# Editing a minibinder against a DUF4426 protein

The target is a DUF4426 domain-containing protein from Saccharospirillaceae. Its binding site is a surface of β-strands bordered by loops.

Target sequence: MMFISTRNALCTMALLLTCLSSGALAQSGQRQVHGPWEAHYIVLPTTALQPEIAARNGITRSNNMAFINISILDGRETPAMPHPATLSGQSLNLVGQPISLEFRTITEGQAIYHIAVFRFSHRETLRFQLNFQPEGDSRSYALRFSQAVYREDRP

Starting binder, 66 residues: MARKYEIALRMAEFFVATKGFFDPKKAIETLREAIEKLEKKEGDNPDAQKLIAALREMIAELEAKL

In silico complex, binder last:
Amino acid sequence: MMFISTRNALCTMALLLTCLSSGALAQSGQRQVHGPWEAHYIVLPTTALQPEIAARNGITRSNNMAFINISILDGRETPAMPHPATLSGQSLNLVGQPISLEFRTITEGQAIYHIAVFRFSHRETLRFQLNFQPEGDSRSYALRFSQAVYREDRP
Amino acid sequence: MARKYEIALRMAEFFVATKGFFDPKKAIETLREAIEKLEKKEGDNPDAQKLIAALREMIAELEAKL
Repeated sequence: MMFISTRNALCTMALLLTCLSSGALAQSGQRQVHGPWEAHYIVLPTTALQPEIAARNGITRSNNMAFINISILDGRETPAMPHPATLSGQSLNLVGQPISLEFRTITEGQAIYHIAVFRFSHRETLRFQLNFQPEGDSRSYALRFSQAVYREDRP
Repeated sequence: MARKYEIALRMAEFFVATKGFFDPKKAIETLREAIEKLEKKEGDNPDAQKLIAALREMIAELEAKL
């Protein structure tokens, strides 16, 4: 998704309806709104990136490494525009073992991305407990979600 | 849809949401390149064709905003 228009997320379901794609749309939680801010996030194995894309972003591809990419947009603008922020937090496996996440910021044109790379096991569901503080906002906002991550070299 | 195409769809959605609406010409170029590569290498796969259709819809929405 996106869904092609973030201002009208409800309309994008109709464009992708098939029995095979319904599960991807259940993940419309790749976006959370907190006050005026839109937090967009994605979690994938590093092998999902083509080698040249991974290299350009300083990501080493490995079957046991995943990345999270977060972008904070100012929803008070139309279209919502990237806004600088500080990201921190951790992921937890099902038994509560934490993995501290070290975020670094990458800009690509006007886009601002916060990326962390971390180890995962195949089919592991990780609970993300993150905070973001947008520049110029005294508040820190919680960003929490769960995501299963799969090795591409296994079923 | 096979896992790799579902991943690619989620990546495209994230890209459009976080960059495409404020840089629509570059986003369209990127999506067209992705479609071209998919057609060349995987064009006979039905799941790839579903992904390509979704990418074309994203392009159409971005073009409407130009």

All structures and outcomes here are computed predictions, and none comes from a measurement.

The binder meets the site mainly through its first helix. Each step edits the parent, the best design so far, which stays in place unless a replacement is stated. Residues belong to the binder unless marked as the target's.

## Step 1: R10L, E13M, F21H

R10 rests against target Q30, which E13 grazes, and F21 brushes target P79. Would these three edits tighten the binder's hold on the target or loosen it?

Result: They are predicted to loosen it greatly. No reliable pose emerges. Losing polar side chains beside target Q30 may matter, but no edit is isolated.

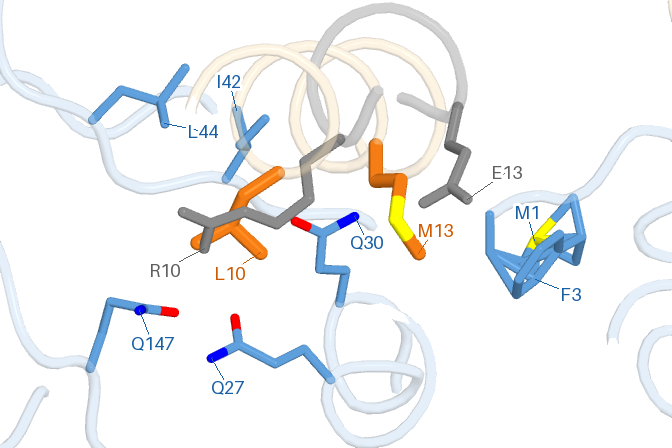
R10L and E13M overlaid on the parent's pose near target Q27 and Q30, with old side chains gray, new ones orange and target residues blue. Only one of the repeated predictions is pictured each time, with dashes for its possible hydrogen bonds; the text goes by what most predictions agree on, which may be fewer bonds.

## Step 2: I7E, F22A

I7 lies against target L44 and P45, and F22 against target M81, P82, Q110 and A111. Are glutamate and alanine worth trying?

Result: Probably not; binding is predicted to fall sharply. The binder cannot be placed with confidence. Giving up two hydrophobic side chains may be too much for this particular parent.

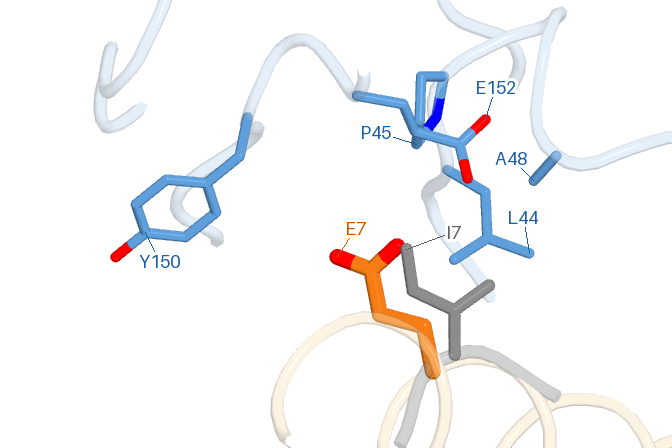
I7E overlaid on the parent's pose, near target L44 and P45.

## Step 3: M11L, F21P

M11 touches target L44, while F21 only skims target P79. What verdict would you give leucine and proline?

Result: Favourable; predicted binding goes up, and both edits carry forward. The pose shifts, L11 reaches target I42 as well as L44, and P21 grazes target P79 and A80. R10 loses its packing against target Q30. Leucine may fit the hydrophobic strand residues well, though either edit could be responsible.

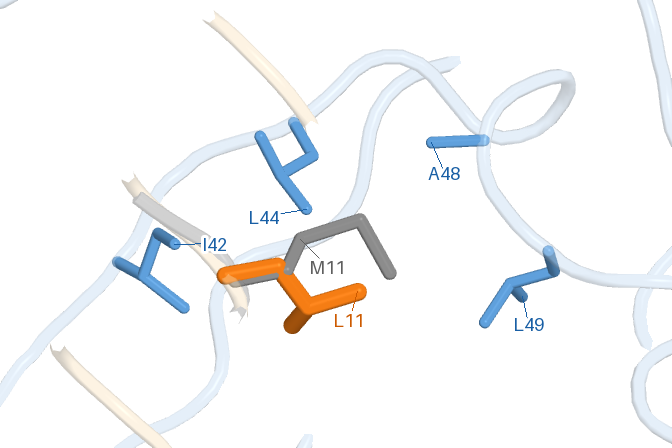
M11L beside target I42 and L44.

## Step 4: I7V, E13L

I7 now meets target L44 and E152, and E13 brushes target Q30. How do valine and leucine change affinity?

Result: They are predicted to lower it greatly. With no dependable pose, the contacts cannot show whether the shorter side chain or the lost charge matters more.

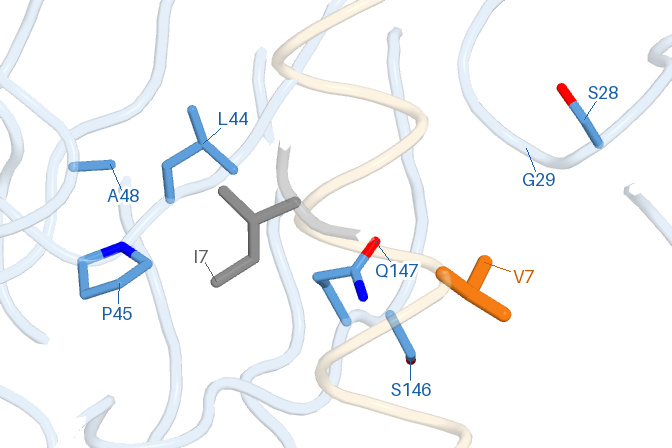
I7V overlaid on the parent's pose, near target L44 and P45.

## Step 5: K19Y, A48S, L62I

K19 forms a salt bridge with target E108 and touches target A111. A48 and L62, in the binder's third helix, make no lasting target contact. Would these edits help binding or hurt it?

Result: They are expected to hurt it. In a shifted pose, Y19 only grazes target E108, A111 and Y113, while S48 and I62 stay off the interface. Trading a salt bridge for loose contact may be costly, but the other edits could contribute.

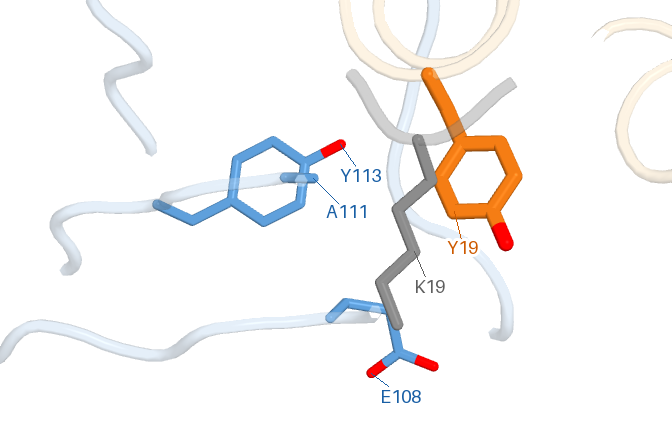
K19Y beside target E108, A111 and Y113.

## Step 6: R3L, A17K, K19L

R3 lies against target Y150 and hydrogen-bonds to the backbone of target R151 and R154. A17 skims target H40 and L73, and K19 pairs with target E108. Is this combination worthwhile?

Result: Probably not; a large loss of binding is predicted. No convincing pose appears. Leucine can supply neither R3's side-chain hydrogen bonds nor K19's charge, which may explain the loss.

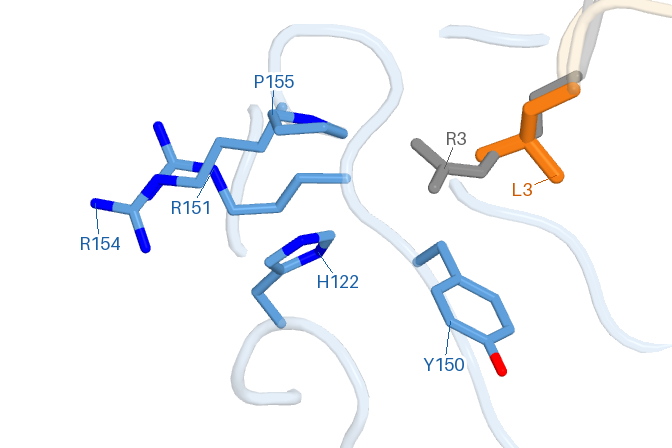
R3L overlaid on the parent's pose, near target Y150, R151 and R154.

## Step 7: I7E, L11A, F22A

I7 contacts target L44 and E152, L11 target I42 and L44, and F22 target M81, P82, Q110 and A111. What is your verdict on replacing all three?

Result: Favourable; modelled binding rises, and this becomes the parent. E7 keeps target L44, A11 lightly touches target L16, L17, I42 and L44, and A22 keeps target Q110. The pose shifts, and K19 gains a hydrogen bond to the backbone of target E108.

These contacts do not fully explain the gain. I7E and F22A fare badly in step 2, so their effect appears to depend on positions 11 and 21, which differ here.

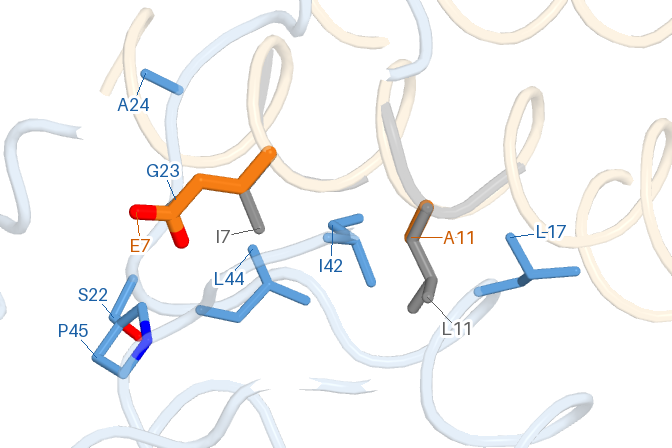
I7E and L11A near target I42 and L44, with the old binder laid onto the new pose.

## Step 8: E6R, E7F

E6 sits against target A24, and E7 against target L44. How does replacing both glutamates change affinity?

Result: Predicted affinity drops steeply. The pose shifts, and F7 contacts target C19, L25, Q27 and L44, but R6 finds no steady partner and R3 leaves target Y150. The added contacts may come at the expense of better ones.

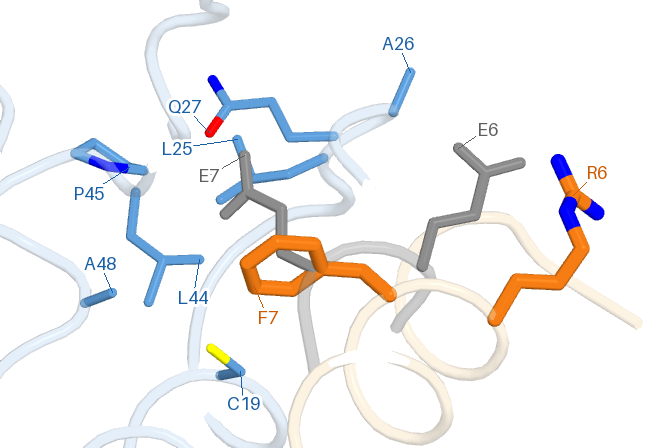
E7F and E6R with target C19, L25, Q27 and L44.

## Step 9: F14P, E42Y

F14 nestles among target H40, Y41, I42, N69 and Y113. E42, in the binder's second helix, has no steady target contact. Are proline and tyrosine worth it?

Result: Probably not; computed binding is far weaker. The pose becomes uncertain. Proline removes the aromatic ring and can disrupt a helix from within, making F14P the likelier cause.

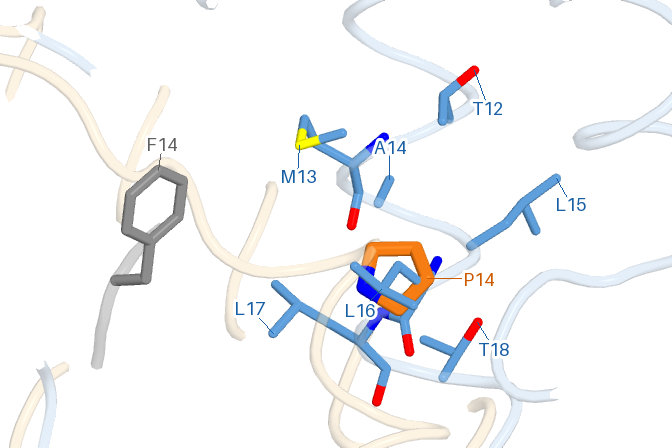
F14P overlaid on the parent's pose, with target T12 through T18.

## Step 10: A2G, L31I

A2, in the opening loop, grazes target G23. L31, in the second helix, lies off the interface. Would these edits leave the binder stronger or weaker against the target?

Result: Neither; predicted binding is about the same. The pose shifts, and neither new residue holds a target contact, suggesting that these positions add little directly.

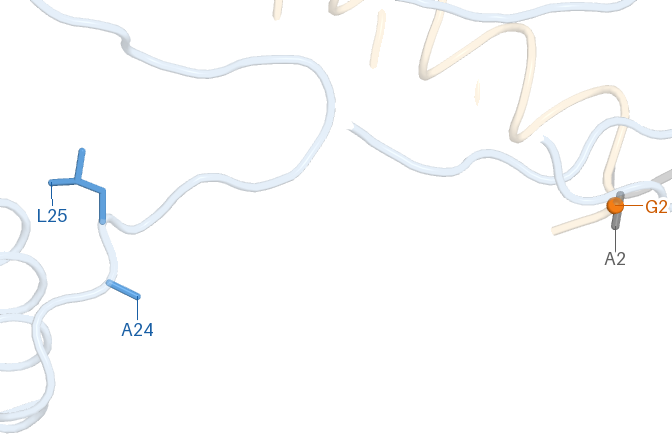
A2G with target A24 and L25.

## Step 11: E7M, F14V

E7 touches target L44, and F14 covers the strand patch around target H40 and Y113. How would you judge methionine and valine?

Result: Strongly unfavourable; expected binding goes down, and no trustworthy pose remains. Valine is probably too small to cover the patch, although E7M may contribute.

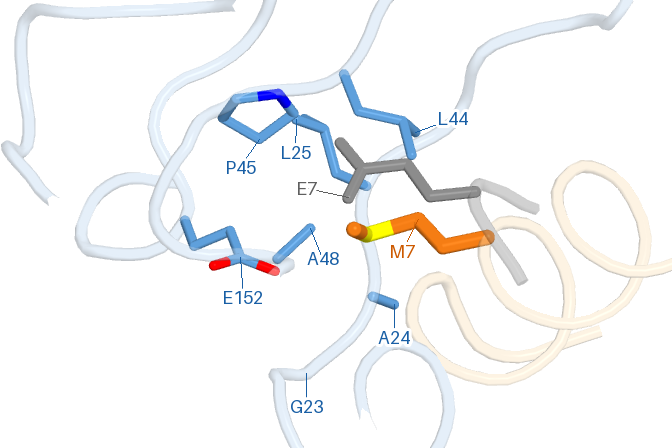
E7M with target L44, P45 and A48.

## Step 12: E7D, A22F

E7 leans on target L44, and A22 on target Q110. What do a shorter acid and the restored ring do to affinity?

Result: They are predicted to leave it about unchanged. In a shifted pose, D7 retains target L44, and F22 adds target M81, P82 and A111. Broader contact brings no evident benefit, unless the edits offset each other.

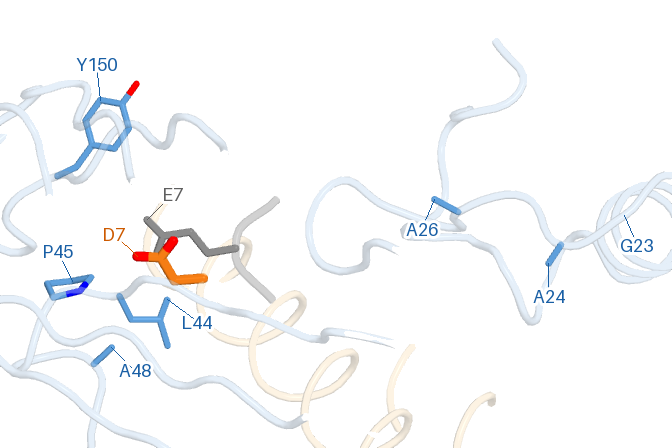
E7D beside target L44 and P45.

## Step 13: R3Q, E6N, R10F

R3 touches target Y150 and G23, sharing a backbone hydrogen bond with the latter. E6 meets target A24, and R10 skims target I42, V43, L44 and Q147. Would neutral replacements bind more tightly or less?

Result: Far less, as modelled. The binder has no reliable placement. Losing the arginines' reach and hydrogen-bond donors is one plausible cause.

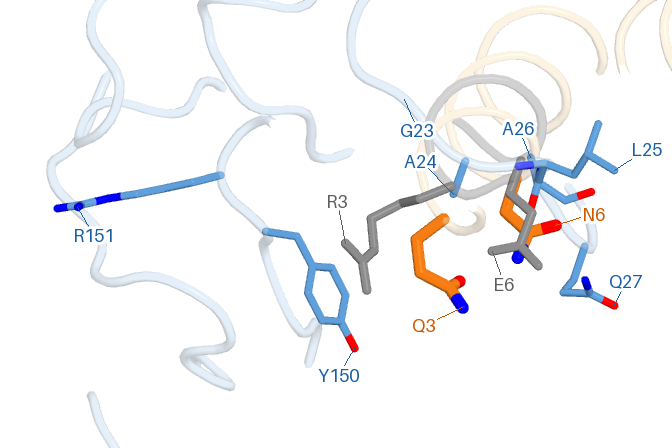
R3Q and E6N overlaid on the parent's pose, near target G23, A24 and Y150.

## Step 14: E13N, F14V

E13 brushes target Q27, while F14 sits among target H40, Y41, I42, N69 and Y113. Is this pair of edits worth making?

Result: Probably not; predicted binding falls a long way, leaving no credible pose. F14V is shared with step 11, which points toward the missing ring.

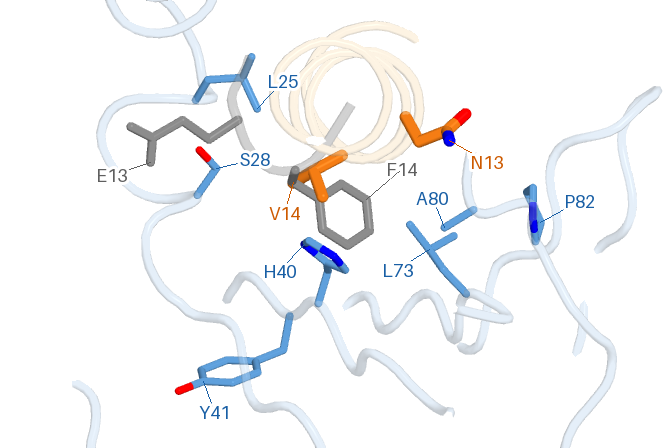
F14V and E13N with target S28, H40 and Y41.

## Step 15: A11M, K19Y

A11 lightly touches target L16, L17, I42 and L44. K19 hydrogen-bonds to the backbone of target E108. What verdict do methionine and tyrosine earn?

Result: Favourable; binding is predicted to rise, and both edits join the parent. The pose shifts, seating M11 against target L44 and A48, and Y19 against target E108 and A111. Methionine may fill hydrophobic space that alanine leaves open. Tyrosine also makes firmer contact than in step 5, so neither edit gets sole credit.

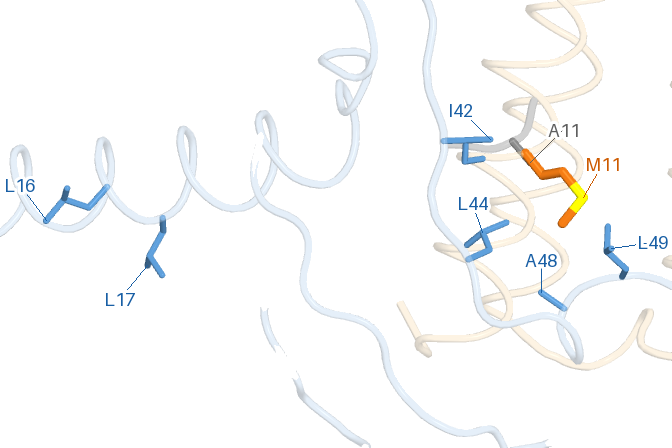
A11M beside target L44 and A48.

## Step 16: R10S, P21Q

R10 now lies along target Q27 and Q30, hydrogen-bonding to target Q30, Q147 and the V43 backbone. P21 rests on target P79. How do serine and glutamine affect affinity?

Result: They are expected to lower it. In a shifted pose, S10 merely grazes target Q30 and I42, and Q21 skims target P79, A80 and M81, although A22 gains target P82. Serine is probably too short for arginine's hydrogen-bond network.

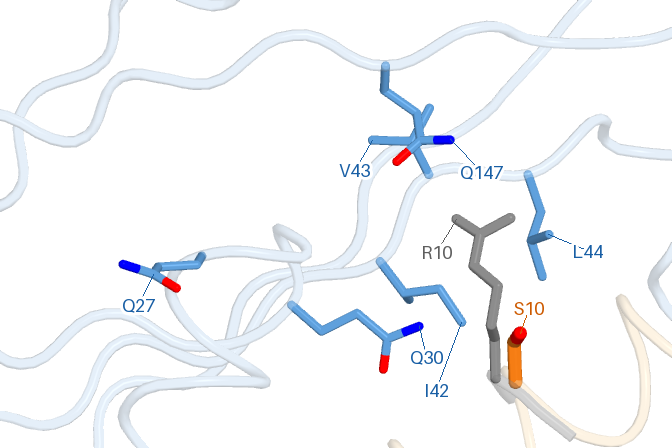
R10S with target Q27, Q30, V43 and Q147.

## Step 17: R3F, R10S

R3 contacts target Y150 and bonds to the backbone of target R151 and R154. R10 bonds to target Q30, V43 and Q147. Would replacing both strengthen binding or weaken it?

Result: Weaken it greatly, by prediction. The pose shifts, F3 holds no steady contact, S10 touches only lightly, and E7 loses target P45. The drop exceeds that of step 16, suggesting that R3 matters in its own right.

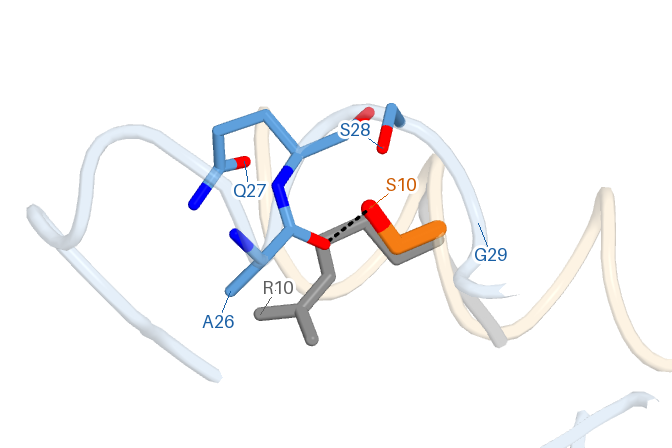
R10S near target Q27, S28 and G29, with the old binder laid onto the new pose.

## Step 18: A22F, A48S

A22 touches target Q110, while the binder's A48 lies off the interface. Are phenylalanine and serine worth a try?

Result: Probably not; a steep fall in binding is predicted. The binder adopts a different pose, with F22 against target L44. A22F is tolerated alongside E7D in step 12, so the changed surroundings or A48S may be responsible.

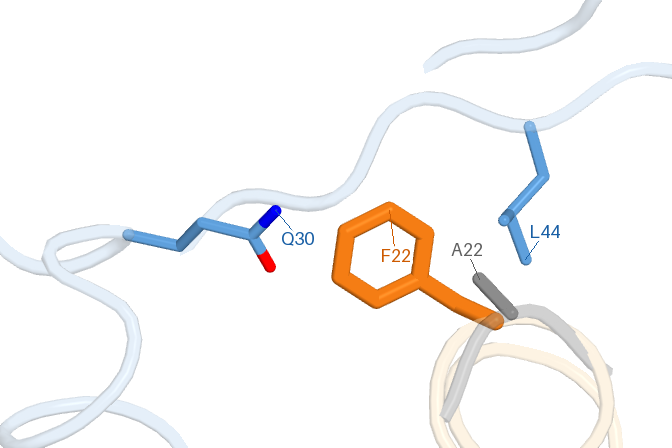
A22F near target Q30 and L44, with the old binder laid onto the new pose.

## Step 19: F14Q, P21M

F14 covers target H40, Y41, I42, N69 and Y113, and P21 meets target P79. What is your verdict on glutamine and methionine?

Result: Strongly unfavourable; computed binding goes down, and the pose is unresolved. Polar, flexible glutamine probably cannot stand in for the ring, though P21M may add to the loss.

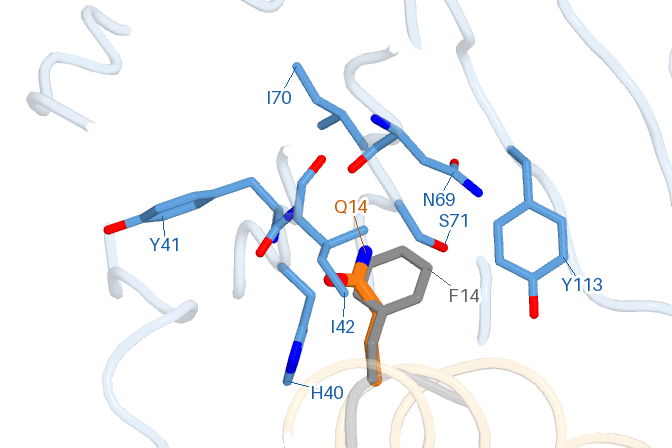
F14Q overlaid on the parent's pose, near target H40, I42, N69 and Y113.

## The best design

The best design comes from step 15 and builds on steps 3 and 7. It differs from the start by I7E, K19Y, F21P and F22A, with position 11 back at methionine. It is predicted to bind far better than the start, through a confidently modelled interface.

Final sequence: MARKYEEALRMAEFFVATYGPADPKKAIETLREAIEKLEKKEGDNPDAQKLIAALREMIAELEAKL

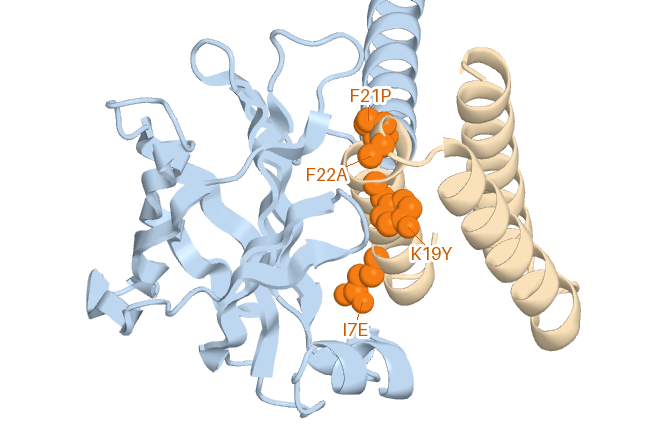
The whole final complex, with the target pale blue, the binder pale orange and side chains that differ from the start as orange spheres.

## What this target wants from a binder

The predictions favour a helix with phenylalanine at position 14, covering target H40, Y41, I42, N69 and Y113. Beside it, T18, which is never edited, hydrogen-bonds to target Y113. They also favour arginine at 3, bonding to the backbone of target R151 and R154, and at 10, bonding to target Q30, V43 and Q147.

Other preferences depend on context. The favoured combination has glutamate at 7 and methionine at 11 against target L44, tyrosine at 19 against target E108 and A111, and compact proline and alanine at 21 and 22 against the target's loops.

The predictions argue against replacing F14, R3 or R10, although each is changed only alongside other edits. They also discourage adding bulk merely to gain contacts, since no step introducing phenylalanine at 7 or 22 improves modelled binding.